# Designing a nanobody against a GntR family regulator

The target is a GntR family transcriptional regulator from Gammaproteobacteria, or possibly one domain of it: MTLKTKLELARVKMIRYRILKVLDAGRPYPVGDGLLVEVLVDADLNVTQHEIRKALQYLADKGYLALSQPDSAAHWEARLLPQGVDYLENPSHDDPGITRPVEL

The starting binder is a nanobody, numbered sequentially rather than by an antibody scheme: QVQLQESGGGLVQPGGSLRLSCIASGRTSSILFMGWFRQVPGKERTFVSGIFGGNDVTYYVNSVKGRFTISRDRAKNTVYLQMNSLKPEDTAVYYCAAYLRGSPDIYWGQGTQVTVSS

Backbone model:
């Protein structure tokens, strides 16, 4: 695995973590992918809607969040599930697909 | 629909303080999130700080943690950003934003200029 590939994988895993944190802050209401894109752009990640949606699907498949597409397929919403809450509340919980930030 | 009006920008010296205000009007009961973003000319608008209305959970970008404090007055539908220990790199146009539950759109204010210069 090249250095560039390792850095991109780490970036993807950090996006997944940050999505969970934003959904946790929005509980009990779902949060739209439009807000996720805007909040995550500043993190030097330069995140696109496509990348957010890929991360949302990954996290939904793992059982951390529920996805919904209200009356318009152009608008996705996500709500944190109890498994996602438990992951965030237990910092020793290791998931190889998600990277927690270093505590500073 | 929500309208946002920012105020409180200005010129300050490094180490100085400013307090930004954002008053929301219209369908304010549906607001899930209010926050501040900033933009330097020629660059993309970036997140600074935000607050979720249901539980007042706050977020900050790392570069402002410990220096900026977001708060709100629910009765006035107003969000504040207290900016302390200002640095030249904090110079930007600051925009207030609101996200309404179930809406695909984010509502933006017109922006207020903050300039940190000696």
């Amino acid at each position: 695995m090249t250095l560039k590939t390792k850095l991109e994988l780490a970036r993807v895993k950090m996006i997944r973590y940050r999505i969970l944190k934003v959904l946790d802050a929005g509980r009990p209401y779902p949060v739209g992918d439009g807000l996720l894109v805007e909040v995550l752009v500043d993190a030097d990640l330069n995140v696109t809607q496509h990348e957010i949606r890929k991360a949302l699907q990954y996290l939904a498949d793992k059982g951390y969040l529920a996805l919904s597409q209200p009356d318009s397929a152009a608008h996705w919403e996500a709500r944190l599930l109890p498994q996602g809450v438990d992951y965030l509340e237990n910092p020793s919980h290791d998931d190889p697909g998600i990277t927690r930030p270093v505590e500073l | 629909q929500v309208q946002l009006q920012e105020s409180g920008g200005g010129l300050v010296q490094p180490g100085g303080s400013l307090r930004l205000s954002c008053i929301a009007s219209g369908r304010t009961s549906s607001i899930l999130f209010m926050g501040w973003f900033r933009q330097v000319p020629g660059k993309e608008r970036t997140f600074v700080s935000g607050i979720f209305g249901g539980n007042d959970v706050t977020y900050y970008v790392n570069s402002v943690k410990g220096r900026f404090t977001i708060s709100r007055d629910r009765a006035k539908n107003t969000v504040y950003l207290q900016m302390n220990s200002l640095k030249p790199e904090d110079t930007a146009v600051y925009y207030c934003a609101a996200y309404l539950r179930g809406s695909p759109d984010i509502y933006w204010g017109q922006g207020t200029q903050v300039t940190v210069s000696s």

All structures and binding outcomes here come from computer prediction, not measurement.

## Design 1: T58N

For T58N, in the binder's CDR2, the predicted binding verdict is favorable. Neither threonine nor asparagine at this position keeps a steady contact with the target. The gain appears nearby, where the binder's Asn55 forms a hydrogen bond to the backbone of target Arg27. The substitution may therefore act indirectly, by changing how CDR2 sits. This variant becomes the working design.

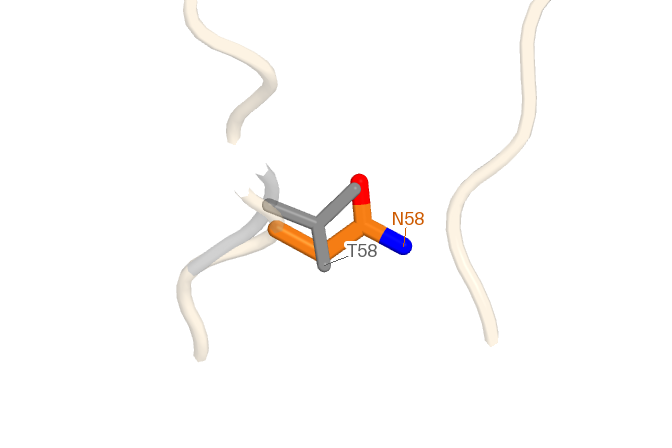
T58N is shown with no target residue near enough to draw; close-ups color the old side chain gray, the new one orange and target residues blue. Here and below, any dashes link polar atoms that lie close in one sampled model; the text goes by what most predictions agree on, which may be fewer bonds.

## Design 2: G102P

The G102P variant, altered in CDR3, is predicted to bind about as well as the working design. The binder's Gly102 grazes target His75 and Glu77, whereas proline makes no steady contact. The binder's Arg101 trades its packing on target Tyr29 for packing on Pro30 and a salt bridge with Glu77. The binder's Ile106 also stops packing against target Glu38. These gains and losses plausibly cancel, and Gly102 stays.

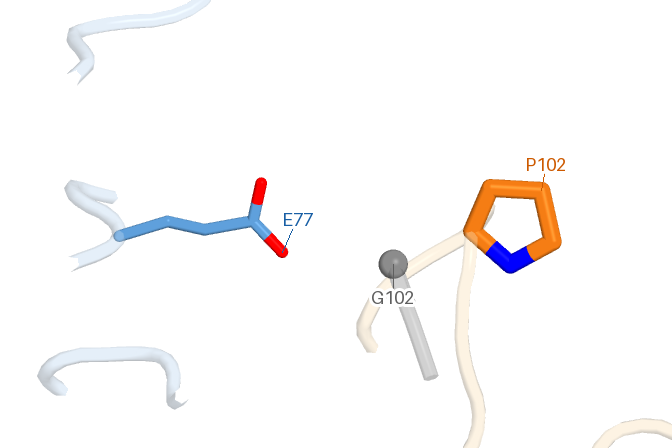
G102P is shown with target Glu77.

## Design 3: D56H

With D56H in CDR2, the estimated affinity is close to that of the working design. Neither side chain makes a steady contact with the target, which probably explains why replacing a negative charge with an imidazole ring matters so little. The substitution is not carried forward.

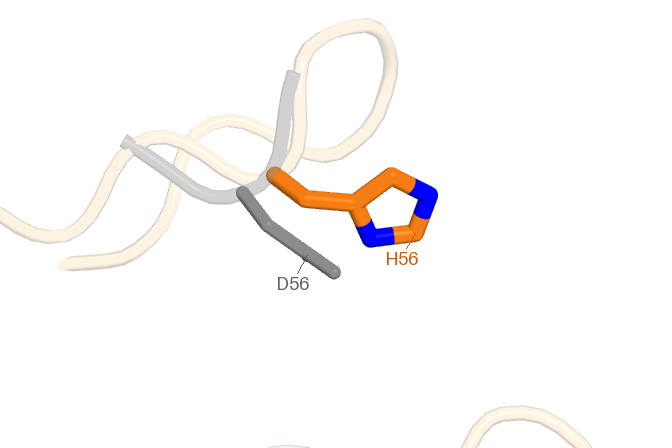
D56H is shown with no target residue close enough to include.

## Design 4: G102R

Set against the working design, the CDR3 variant G102R is predicted to bind more weakly. Glycine lightly brushes target His75 and Glu77, and arginine only brushes Glu77. A positive side chain near a glutamate can form a salt bridge, but none appears here. The contacts do not clearly explain the decline, and Gly102 is retained.

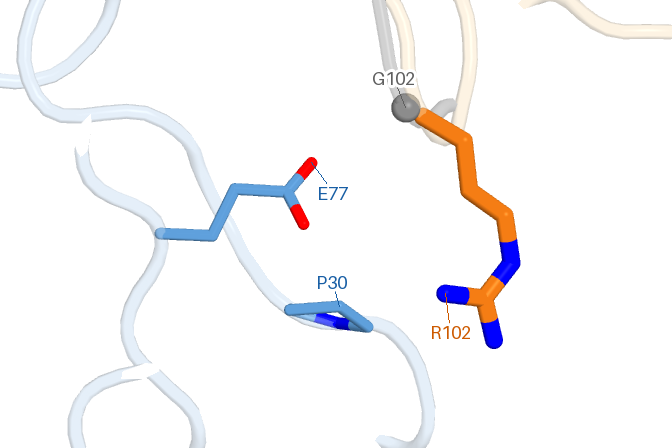
G102R is shown with target Pro30 and Glu77.

## Design 5: R101L

For R101L, in CDR3, the predicted verdict is strongly unfavorable. In the working design, the binder's Arg101 both packs against and hydrogen bonds to Tyr29, in a target loop. With leucine, the binder cannot be placed on the target with confidence. Leucine is shorter, branched and uncharged, so the loss could reflect reach, shape or polarity, and this design alone cannot separate them. Arg101 stays.

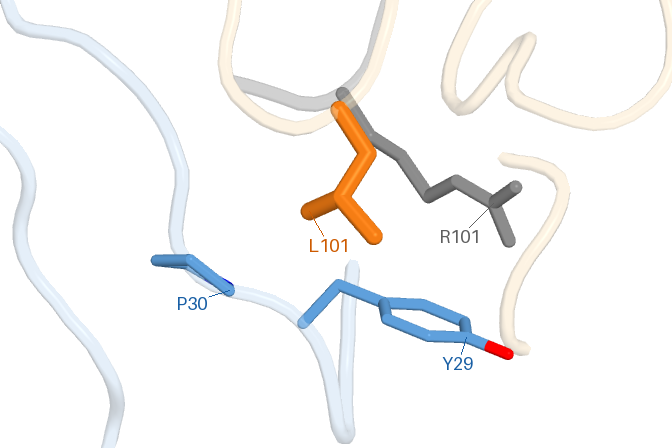
R101L is shown with target Tyr29 and Pro30.

## Design 6: Y99P

The Y99P variant, also altered in CDR3, is expected to bind far less tightly than the working design. The binder's Tyr99 packs on target Leu35 and hydrogen bonds to the backbone of Gly32. The proline variant has no reliable modelled pose. Proline removes the aromatic ring and its hydroxyl while also constraining the backbone, and any of these changes could be responsible. Tyr99 is kept.

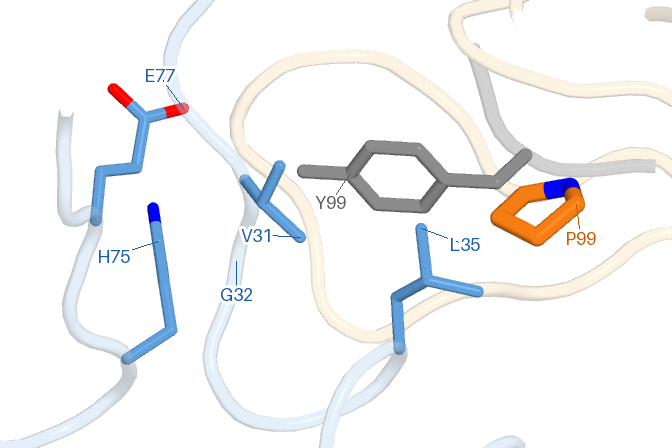
Y99P is shown with target Val31, Gly32, Leu35, His75 and Glu77.

## Design 7: F52Y

With F52Y in CDR2, the estimated affinity is far below that of the working design. The binder's Phe52 lies against target Val22, Ala25, Gly26 and Leu35, a nonpolar patch formed by helical residues. Tyrosine adds only a hydroxyl, yet the complex can no longer be modelled confidently. A reasonable inference is that the patch has no room for that group, or no partner to offset the cost of burying it. Phe52 remains.

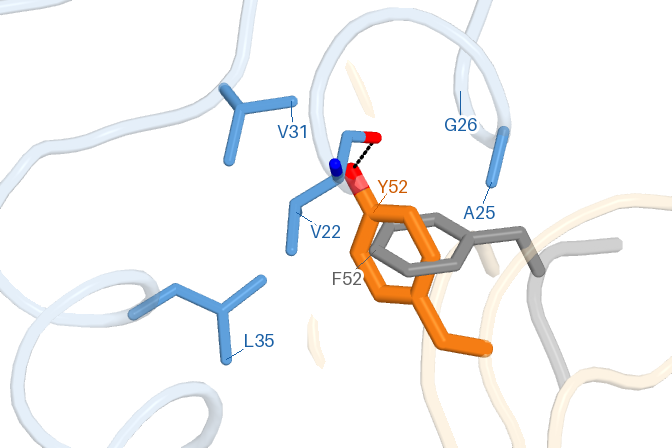
F52Y is shown with target Val22, Ala25, Gly26, Val31 and Leu35.

## Design 8: Y59L

Compared with the working design, the CDR2 variant Y59L is predicted to bind more tightly. The binder's Tyr59 packs on target Val22, while leucine packs on Ala25, about one helical turn along. In the binder's framework, Phe37 also gains a contact with target Val39. A smaller aliphatic side chain may suit this nonpolar helix face and let the neighboring surfaces settle together. The working design now carries T58N and Y59L.

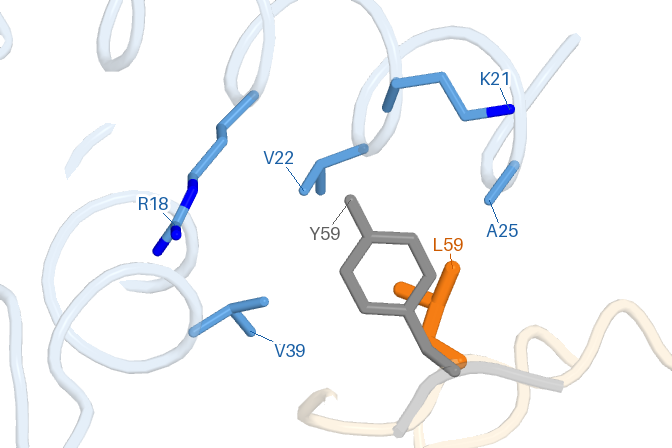
Y59L is shown with target Arg18, Lys21, Val22, Ala25 and Val39.

## Design 9: F52L

For F52L, in CDR2, the predicted verdict is unfavorable. In the current working design, the binder's Phe52 reaches target Val22, Ala25, Gly26, Val31 and Leu35. Leucine keeps Val22, Ala25 and Gly26 but misses Val31 and Leu35.

Packing is also lost between binder Phe37 and target Val39, binder Thr46 and target Asp42, and binder Leu59 and target Ala25. Leucine has suitable nonpolar chemistry but seems too small to span the patch, and the interface loosens elsewhere too. Phe52 is retained.

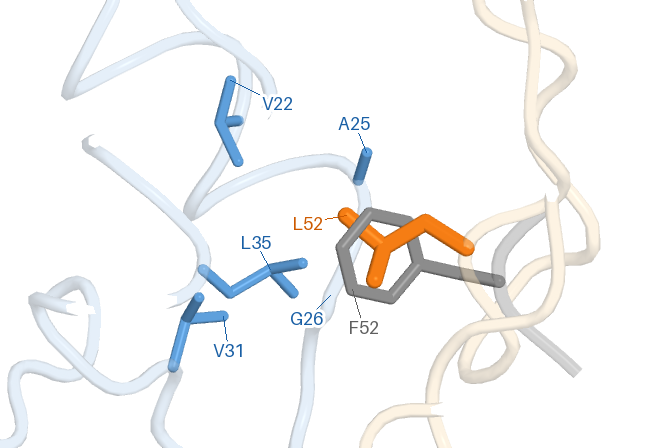
F52L is shown with target Val22, Ala25, Gly26, Val31 and Leu35.

## Design 10: R101K

The R101K variant, altered in CDR3, is predicted to bind about as tightly as the working design. Lysine keeps the packing against target Tyr29 but lacks arginine's hydrogen bond to it, so that bond appears dispensable. Read alongside R101L, this suggests that the position needs a long, flexible, positively charged side chain, though length and charge have not been tested separately. The working design keeps Arg101.

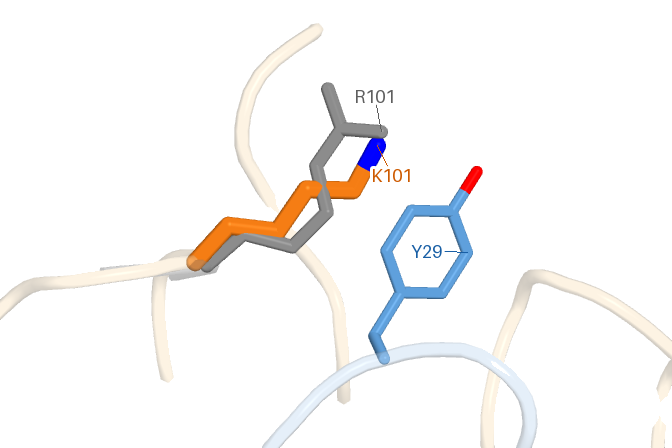
R101K is shown with target Tyr29.

## Design 11: F52Q

With F52Q in CDR2, the estimated affinity is much lower than that of the working design. The binder's Phe52 covers target Val22, Ala25, Gly26, Val31 and Leu35, whereas the glutamine variant finds no trustworthy binding position. An amide is costly to strip of water and probably gains little from these nonpolar side chains. This reading agrees with the result for tyrosine, and the substitution is dropped.

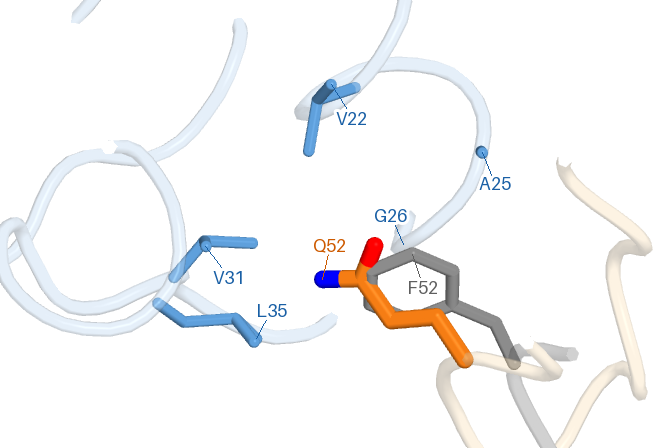
F52Q is shown with target Val22, Ala25, Gly26, Val31 and Leu35.

## Design 12: V57L

Relative to the working design, the CDR2 variant V57L is predicted to bind more weakly. The binder's Val57 packs on target Ala25, and the longer leucine reaches Asp24 as well. The binder's Asn55 also gains packing on Ala25 and a hydrogen bond to the Asp24 backbone.

However, binder Phe37, Leu59 and Tyr99 lose their packing on target Val39, Ala25 and Gly32, respectively. The extra bulk may shift the binder, so that new local contacts come at the expense of the wider fit. Val57 stays.

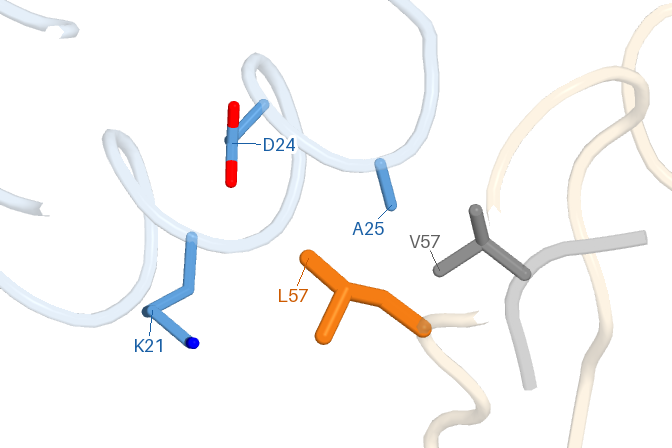
V57L is shown with target Lys21, Asp24 and Ala25.

## Design 13: F33Y

For F33Y, in CDR1, the predicted verdict is unfavorable. The binder's Phe33 packs on Leu35 and Val39, which lie on one face of a target helix, and tyrosine keeps the same partners. The contacts alone therefore do not explain the result. One possibility is that the added hydroxyl is poorly accommodated in these nonpolar surroundings. Phe33 is kept.

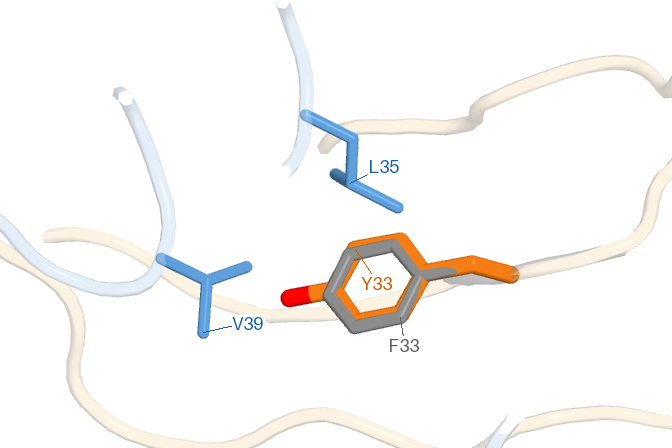
F33Y is shown with target Leu35 and Val39.

## Design 14: F52T

The F52T variant, altered in CDR2, is expected to bind much less tightly than the working design. The binder's Phe52 spans the target patch of Val22, Ala25, Gly26, Val31 and Leu35, but with threonine the docking becomes too uncertain to assign contacts. Threonine is both small and polar, so it likely combines the drawbacks inferred from the earlier substitutions here. Phe52 remains.

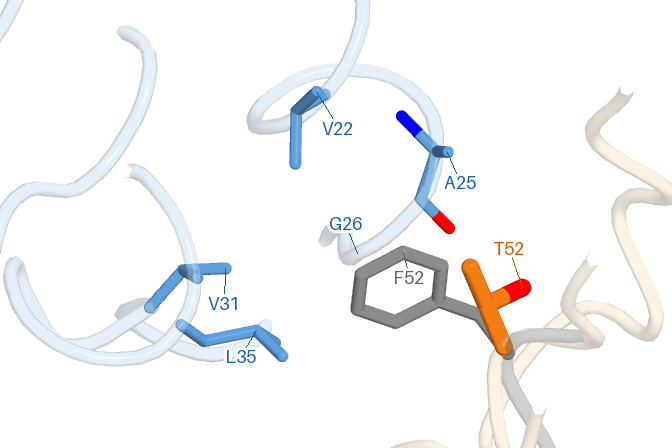
F52T is overlaid on the working design's pose, with target Val22, Ala25, Gly26, Val31 and Leu35.

## Design 15: F33L

With F33L in CDR1, the estimated affinity is far lower than that of the working design. Phenylalanine packs on target Leu35 and Val39, while leucine only skims Leu35. Binder Phe37, Tyr99 and Trp108 also lose their packing on target Val39, Gly32 and Glu38, respectively. Hydrophobicity alone seems insufficient, and the broad ring may help seat the surrounding residues against this helix. The substitution is not adopted.

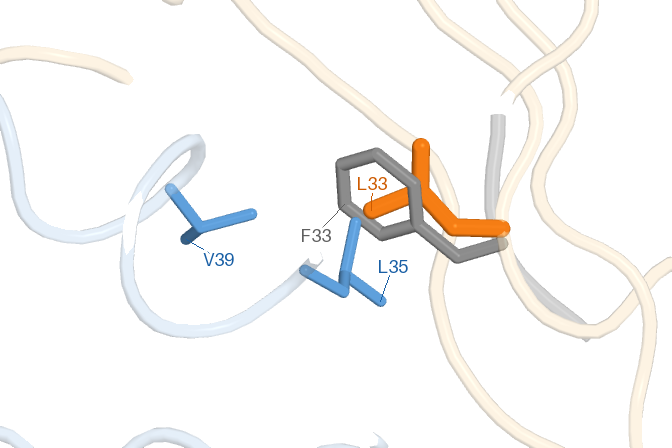
F33L is shown with target Leu35 and Val39.

## Design 16: F33T

Against the working design, the CDR1 variant F33T is predicted to bind far more weakly. The ring that packs on target Leu35 and Val39 gives way to a short polar side chain, and no dependable pose emerges. Tyrosine keeps the ring and suffers less than leucine or threonine, which suggests that aromatic bulk is the main requirement here. Phe33 stays.

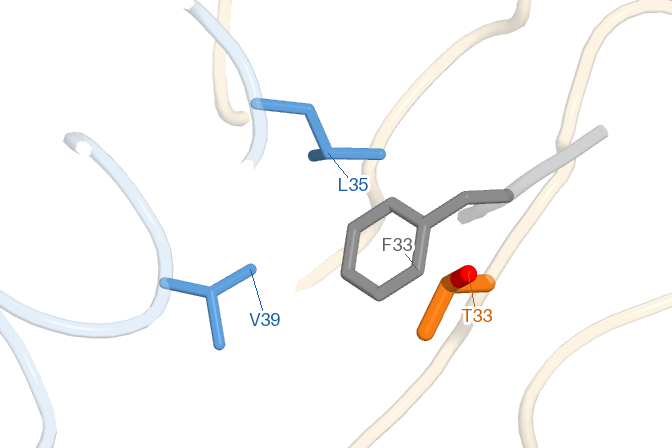
F33T is shown with target Leu35 and Val39.

## The best design and what the target favors

The best design overall is Design 8, which carries T58N and Y59L: QVQLQESGGGLVQPGGSLRLSCIASGRTSSILFMGWFRQVPGKERTFVSGIFGGNDVNLYVNSVKGRFTISRDRAKNTVYLQMNSLKPEDTAVYYCAAYLRGSPDIYWGQGTQVTVSS

It is predicted to bind better than the starting nanobody, and its interface is modelled with moderate confidence.

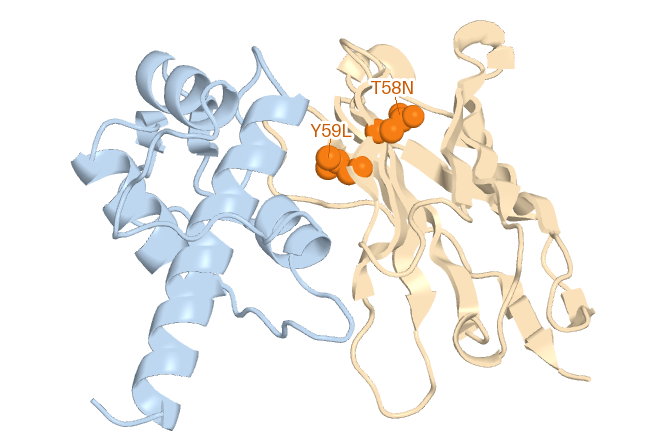
The whole final complex is shown with the target pale blue, the binder pale orange and the side chains that differ from the start as orange spheres.

The predictions favor large nonpolar rings on the target's helical surface. Binder Phe52 covers target Val22, Ala25, Gly26, Val31 and Leu35, while binder Phe33 covers Leu35 and Val39. Phenylalanine outperforms every replacement tried at both positions. Beside target Ala25, more compact side chains are preferred, with valine over leucine at binder position 57 and leucine over tyrosine at 59. Asparagine is favored at 58, probably through an indirect effect on CDR2.

In CDR3, the predictions favor tyrosine over proline at 99, against target Gly32 and Leu35, and arginine or lysine at 101, against target Tyr29. The binder's framework extends the modelled interface, with Phe37, Phe47 and Trp108 lying along target Glu38 and Val39, although these positions were not varied.

The changes to avoid, according to these predictions, are smaller side chains or added polar groups at 33 and 52, extra bulk at 57, proline at 99, leucine at 101 and arginine at 102. Above all, the modelled interface favors a binder that keeps both Phe33 and Phe52 seated on the target's nonpolar helical surface.